A tyrosine on one helix of the target, a GCN5-related N-acetyltransferase from Bacilli, lay at the middle of the site covered by a 66-residue minibinder. Every structure and outcome described here was predicted by computer, and none was checked by experiment.

Target sequence: MLLEDEVIFKKISNITPQEKALVKAFSCGKDHIDSYLKNEALEEIKYGISKTFLMFIKQKKNPLFLLGFFSLTTDRVQIIKTSKLTNELKIWGNPIMPQSIPAIRIHYFAIHKDKQRKKLGSEMMFYTFQYIKNFILPHIGACLITLQSEKDVVKFYEEIGFCKTGQTRDKNISMAVLTNEFFIE

Starting binder: MSYREVFRFAKVMLRMLMDENDNPDPELPAELEDRIADVVEEGERRGVSPRELFRFLLGWLRRRFR

This is the structural model for those sequences.
């Protein structure tokens, strides 16, 4: 929970010089994610590969602080017969379900190393889902939200509602949740 | 979800809606935040669940920005 702080949402492509400096100083504790935000995110926007969004904290007496970021892009998921996800798709009863399921990928999701608490992570993920629900899903077909989880954070995503898809890529565990699950919020 | 969380989440949703609509009015957030606060106070007083109240506020905000 972001206690008394005001949360400020911004697209990385539309930030002030002060906010750019906070991006340059950002660390979530993982070099490849830090490097992505600093060196790749704007290039990917330029070429239409992904979109990156920033969450700042502001209090009257404290400097502006970059809490974290998330990046979104498209995905496709192969149906895996033994996963929980396969069973939930069968509940839909759709006989024309494609083998390759369209999805929105949370390409990156990171919190500043000094603010990594379970409650703050859950709150940032809630805002990520609200963005997808309100600004992406009204305009594009996707029935899954996906991500690639490191082993030590799988339980965090499971508690949010993600299920393992049964695939692994580069030691990361593929996870997904149905977009219809947003009604529970 | 608590009523304090409803207020906080609604304010974040307001910021997202303004950013998506490229609305530069610097006074609009404070005006709408005051109205959100009034709605949350009244909803709490009437015993409206926080989940229902958030759903109402989100719908109201989305209609305000089309």
């Amino acid at each position: 929970m972001l206690l008394e702080d005001e949360v400020i949402f911004k697209k990385i492509s539309n930030i002030t010089p002060q906010e750019k400096a906070l991006v340059k100083a950002f660390s979530c504790g993982k070099d490849h994610i830090d490097s992505y935000l600093k060196n790749e995110a704007l290039e990917e926007i330029k070429y239409g590969i992904s979109k990156t969004f920033l969450m700042f904290i502001k209090q009257k007496k404290n400097p502006l602080f970059l809490l974290g970021f998330f990046s979104l892009t498209t995905d496709r998921v192969q149906i895996i017969k033994t996963s929980k996800l396969t069973n939930e798709l069968k509940i839909w009863g759709n006989p024309i379900m494609p083998q390759s399921i369209p999805a929105i990928r949370i390409h990156y999701f990171a919190i500043h190393k000094d603010k990594q608490r379970k409650k703050l992570g859950s709150e940032m993920m809630f805002y990520t889902f609200q963005y997808i629900k309100n600004f992406i899903l009204p305009h594009i077909g996707a029935c899954l939200i996906t991500l690639q989880s490191e082993k030590d954070v799988v339980k965090f995503y499971e508690e949010i509602g993600f299920c393992k898809t049964g695939q692994t890529r580069d030691k990361n565990i593929s996870m997904a949740v149905l977009t219809n699950e947003f009604f529970i919020e | 979800m608590s009523y304090r969380e409803v207020f906080r989440f609604a304010k974040v949703m307001l910021r997202m809606l303004m950013d998506e609509n490229d609305n530069p009015d610097p006074e609009l957030p404070a005006e709408l935040e005051d109205r959100i606060a009034d709605v949350v106070e009244e909803g709490e007083r009437r015993g409206v669940s926080p989940r229902e109240l958030f759903r109402f506020l989100l719908g109201w905000l989305r209609r305000r920005f089309r």

That tyrosine, Y127, shared a helical surface with target E123, F126, Q130, Y131, N134 and F135, beside a strand carrying E6, V7, F9 and K11. The binder laid its first helix across both, while its third helix reached target F126, Q130 and N134. Each round made one replacement in the template, meaning the best design so far.

## Round 1: L58Q

The predicted verdict on L58Q was a neutral change. In the binder's third helix, L58 had rested against target N134, whereas glutamine hydrogen-bonded to target Q130. Binder M13 lost its contact with Q130, and binder D19 gained one with target K11. These exchanges may have balanced out, and the template kept leucine.

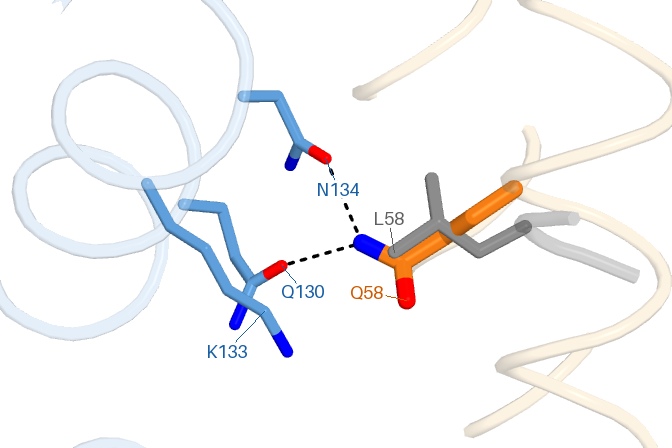
L58Q near target Q130, K133 and N134, with the old side chain in gray, the new one in orange and target residues in blue. These views use one predicted model apiece and draw its polar contacts as dashes; only those that persist from model to model count as bonds in the text.

## Round 2: R8D

If tested, R8D was expected to come out behind the template. R8, in the binder's first helix, had formed a salt bridge with target E123 and hydrogen-bonded to the backbone of target L2 and D5. With aspartate, the binder could not be placed reliably. A short acid probably could not replace arginine's reach and positive charge, and R8 stayed.

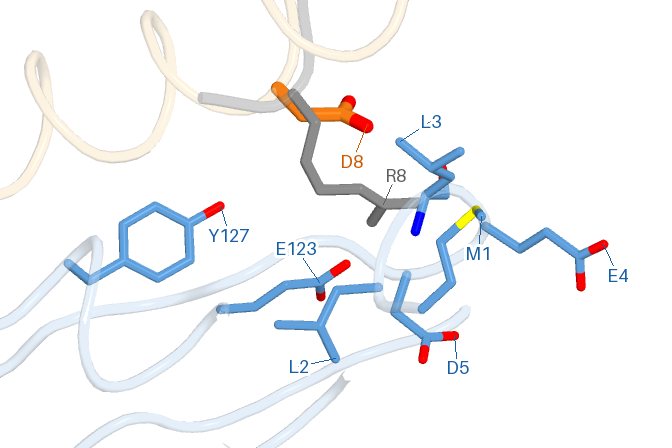
R8D with target L2, D5, E123 and Y127.

## Round 3: M16I

Grafting M16I onto the template loosened its predicted grip on the target. M16, in the binder's first helix, had nestled among the rings of target F9, Y127, Y131 and F135. Isoleucine gave no dependable model of the complex and was dropped. Shorter and branched near the backbone, it may have been unable to follow methionine's path between those rings.

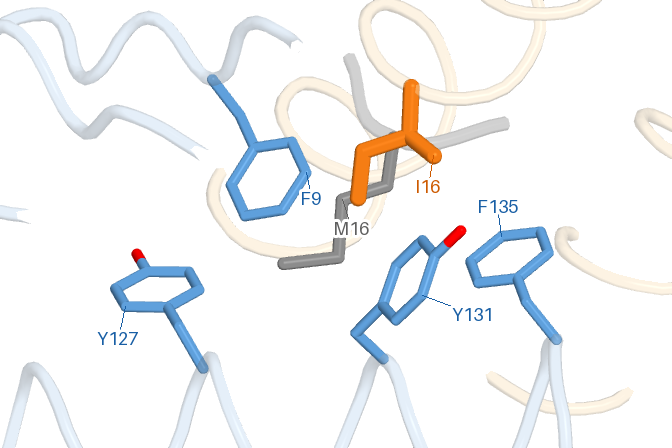
M16I among target F9, Y127, Y131 and F135.

## Round 4: M16F

M16F amounted to a predicted setback. Phenylalanine offered a ring to the same aromatic pocket, but the binder's position became uncertain. Together with the isoleucine result, this suggested that the pocket needed methionine's slim, flexible shape as well as its hydrophobicity. The template retained M16.

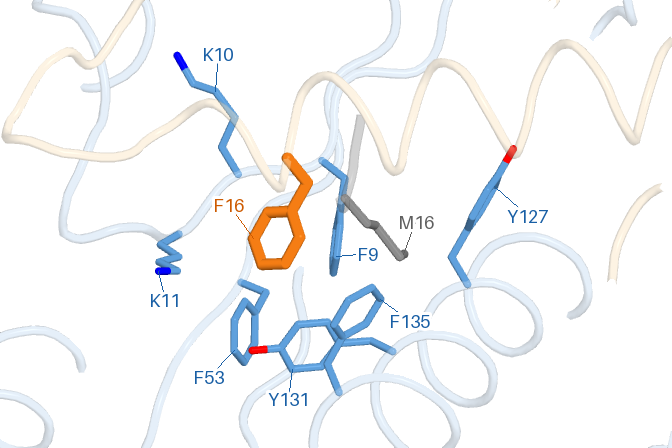
M16F with target F9, F53, Y127, Y131 and F135.

## Round 5: R8Y

In a test, R8Y would be expected to trail the template. No trustworthy arrangement emerged to show what tyrosine touched. Although large and able to hydrogen-bond, it could not reproduce arginine's salt bridge with target E123, which may explain the loss. It was not carried forward.

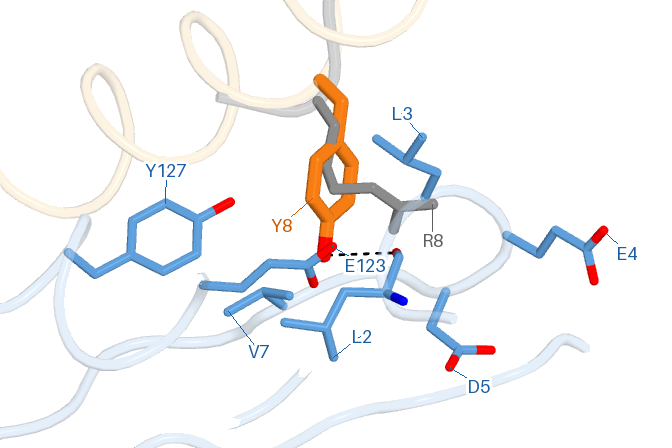
R8Y near target L2, D5, V7, E123 and Y127.

## Round 6: E5D

Putting E5D into the template left its modelled grip about the same. Neither acid made a lasting contact with the target from this position in the first helix, so shortening the side chain apparently disturbed little. Binder E5 remained.

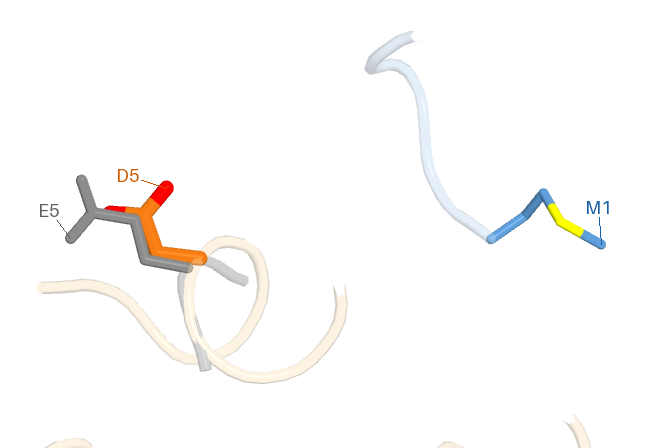
E5D with target M1.

## Round 7: R51M

For R51M, the computed result was a step backward. R51, in the binder's third helix, had leaned against E185 at the target's C terminus. Methionine removed the positive charge and left the binding geometry unresolved, so the contacts could not establish a cause. The replacement was discarded.

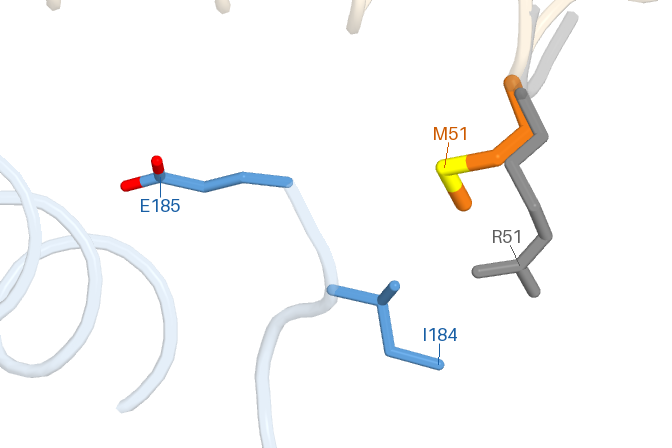
R51M beside target I184 and E185.

## Round 8: R8M

R8M was predicted to fall behind the template if tested. Methionine preserved much of arginine's length, but could neither pair with target E123 nor donate hydrogen bonds to the target backbone, and no reliable complex resulted. Length alone seemed insufficient, and arginine stayed.

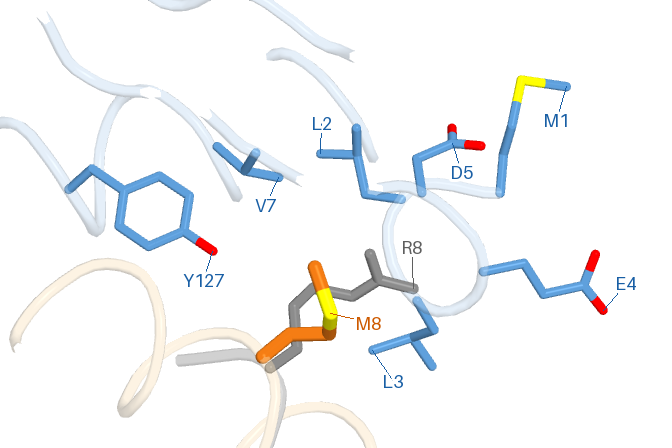
R8M near target L2, L3, D5, V7 and Y127.

## Round 9: R8N

Introducing R8N weakened the template's predicted hold. Asparagine could donate hydrogen bonds, but it was short and neutral, and the binder's placement was again uncertain. Polarity alone appeared no better a substitute for arginine's long, charged reach toward target E123. The template was unchanged.

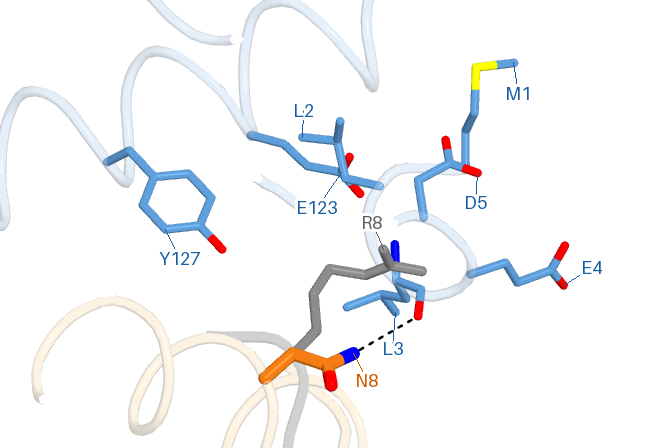
R8N with target L2, D5, E123 and Y127.

## Round 10: R51S

R51S came out as a neutral change in the prediction. Serine gave up the contact with target E185 and found no stable partner, while binder D19 gained a contact with target K11. The arginine therefore seemed dispensable, and its removal alone could not explain the earlier methionine result. The starting design remained the template.

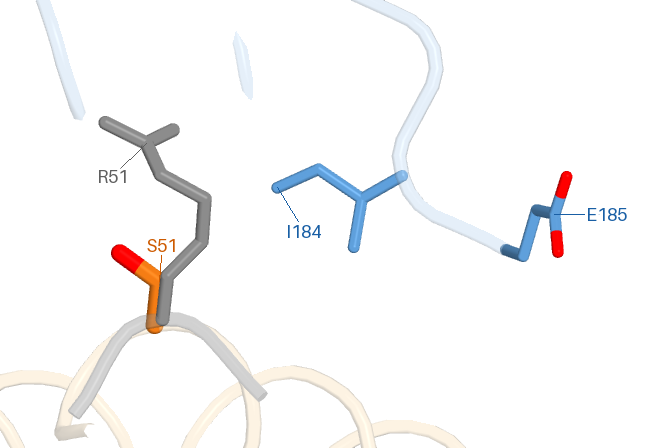
R51S beside target I184 and E185.

## Round 11: F9R

If tested, F9R was expected to finish far ahead of the template. Binder F9, in the first helix, had lain against target E123, F126 and Y127. Arginine kept the packing against the rings and formed a salt bridge with E123. Elsewhere, binder D19 touched target K11, and binder E5 came near the like charge of E123.

Arginine probably suited this mixed surface because its hydrocarbon stem could cover aromatic rings while its tip paired with an acid, which phenylalanine could not do. The F9R design became the template.

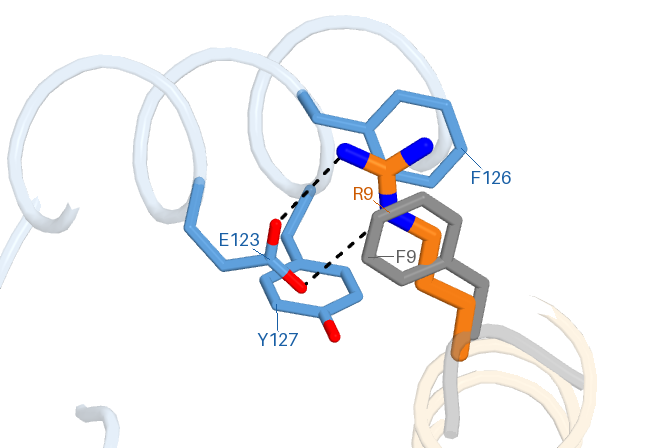
F9R with target E123, F126 and Y127.

## Round 12: R8V

Grafting R8V onto the new template loosened its computed grip. Binder R8 had still formed a salt bridge with target E123, whereas valine only grazed target L2, L3 and Y127. Binder D19 also lost its contact with target K11. The neighboring R9 apparently had not made binder R8 redundant, and both arginines stayed.

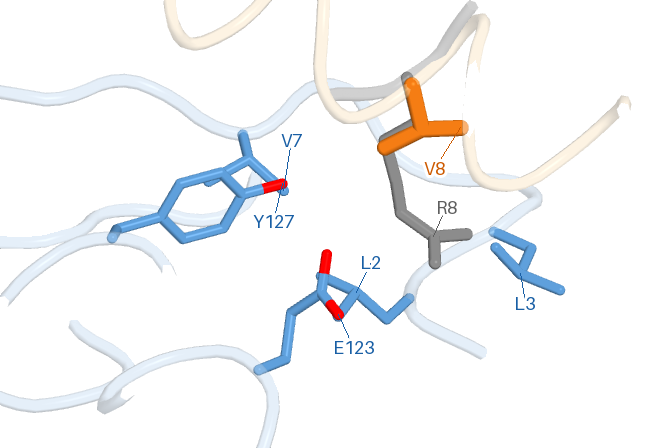
R8V near target L2, L3, V7, E123 and Y127.

## Round 13: L58M

In sum, L58M made little predicted difference. In this template, binder L58 only brushed target Q130 and N134, and methionine made similarly faint contact with N134. Exchanging hydrophobic side chains at this loosely packed edge seemed to matter little, so leucine remained.

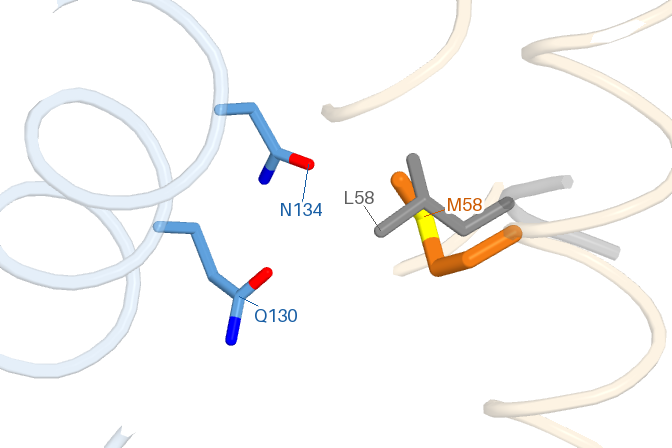
L58M beside target Q130 and N134.

## Round 14: L58H

A test of L58H would be expected to place it behind the template. Histidine replaced leucine's light touch with a hydrogen bond to target N134, and binder R8 gained contact with target V7. However, binder R62 lost its own hydrogen bond to N134, and binder M13 parted from target Q130. The new bond may simply have displaced an existing one, and histidine was not kept.

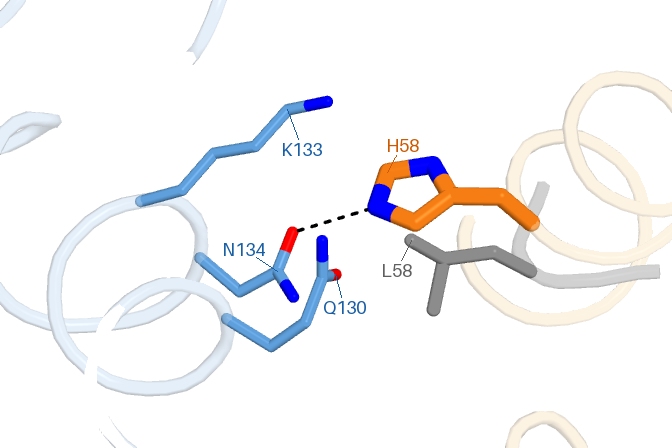
L58H with target Q130, K133 and N134.

## Round 15: V12M

Adding V12M to the template greatly weakened its predicted grip. V12, in the binder's first helix, had fitted against target V7 and Y127. Methionine kept those partners and also reached target F9 and M55, while binder E5 no longer lay near target E123.

These seemingly favorable contacts did not explain the large loss. One possibility was that the longer side chain crowded a closely fitted part of the interface. Valine stayed.

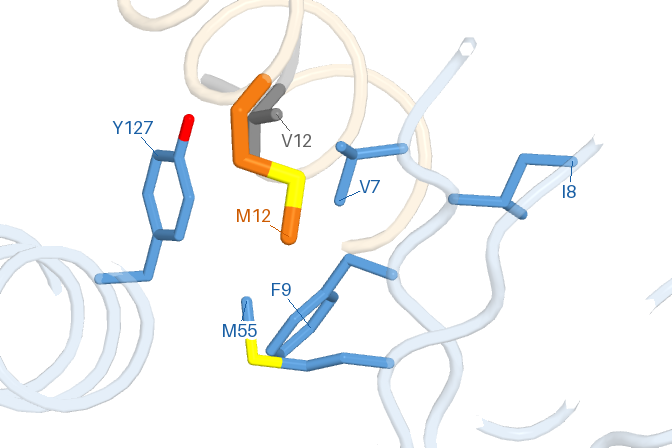
V12M among target V7, F9, M55 and Y127.

## Round 16: D19E

The predicted verdict on D19E was an improvement. Near the end of the binder's first helix, D19 had touched only target K11. Glutamate lay along target F9, K10 and K11, and hydrogen-bonded to the K11 backbone and to target N14. Binder R8 also gained contact with target L2.

Since the charge was unchanged, the extra methylene probably helped by bringing the carboxylate within reach of the strand and adjoining loop. D19E joined F9R in the template.

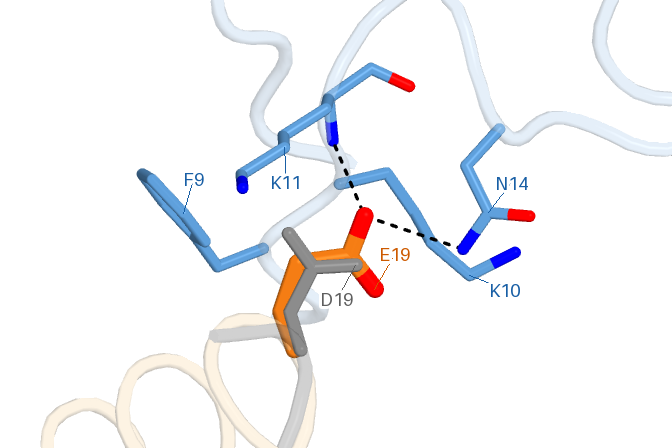
D19E with target F9, K10, K11 and N14.

## Round 17: R15S

If tested, R15S was expected to come out about level with the template. R15, in the binder's first helix, had formed a salt bridge with target E6, and serine instead hydrogen-bonded to the backbone of target F9. Binder R4 and R8 lost contact with target L3 and L2, respectively. The new bond may have offset these losses, but the template kept R15.

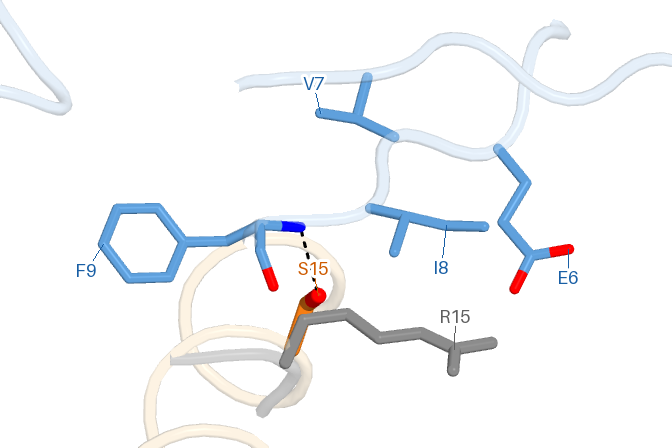
R15S beside target E6, V7, I8 and F9.

## Round 18: M13F

Grafting M13F onto the template left its predicted hold essentially unchanged. M13, in the binder's first helix, had rested on target Q130, whereas phenylalanine met target N134 and F135. Binder R4 gained a salt bridge with target E4, while packing was lost between binder R8 and target L2 and between binder E19 and target K11. The trade appeared even, and methionine stayed.

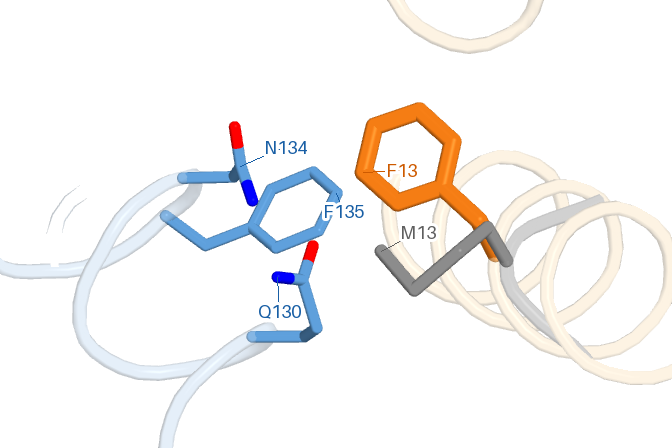
M13F near target Q130, N134 and F135.

## What the target wanted

The best design overall carried F9R and D19E. It was predicted to be far better than the starting binder, and its interface was modelled with confidence.

Final binder: MSYREVFRRAKVMLRMLMEENDNPDPELPAELEDRIADVVEEGERRGVSPRELFRFLLGWLRRRFR

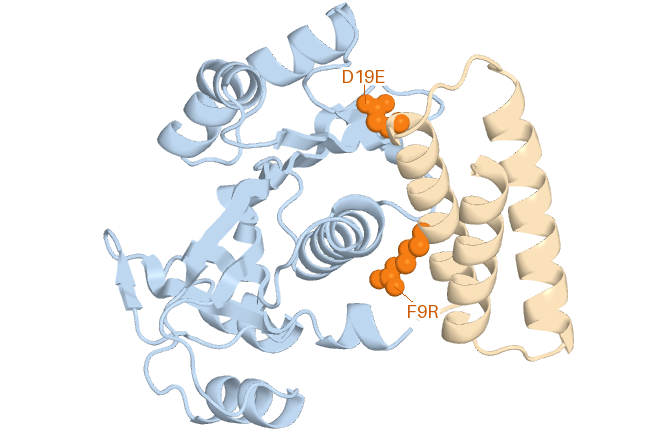
The whole final complex, with the target in pale blue, the binder in pale orange and the side chains changed by F9R and D19E as orange spheres.

The predictions favored an interface carried mainly by the binder's first helix. They preferred arginine at binder positions 8 and 9, both paired with target E123 and the latter also covering target F126 and Y127. In the hydrophobic center, they favored compact valine at binder position 12 and flexible methionine at 16, within the target's aromatic pocket. At binder position 19, they preferred glutamate, long enough to reach the target's K11 backbone and N14.

Binder positions 5, 13, 15, 51 and 58 each tolerated at least one replacement without a clear gain, although methionine at 51 and histidine at 58 fared worse. Above all, the predictions argued against giving up the binder's arginine at 8, putting a branched or aromatic side chain at 16, or lengthening valine to methionine at 12, even when that added contacts.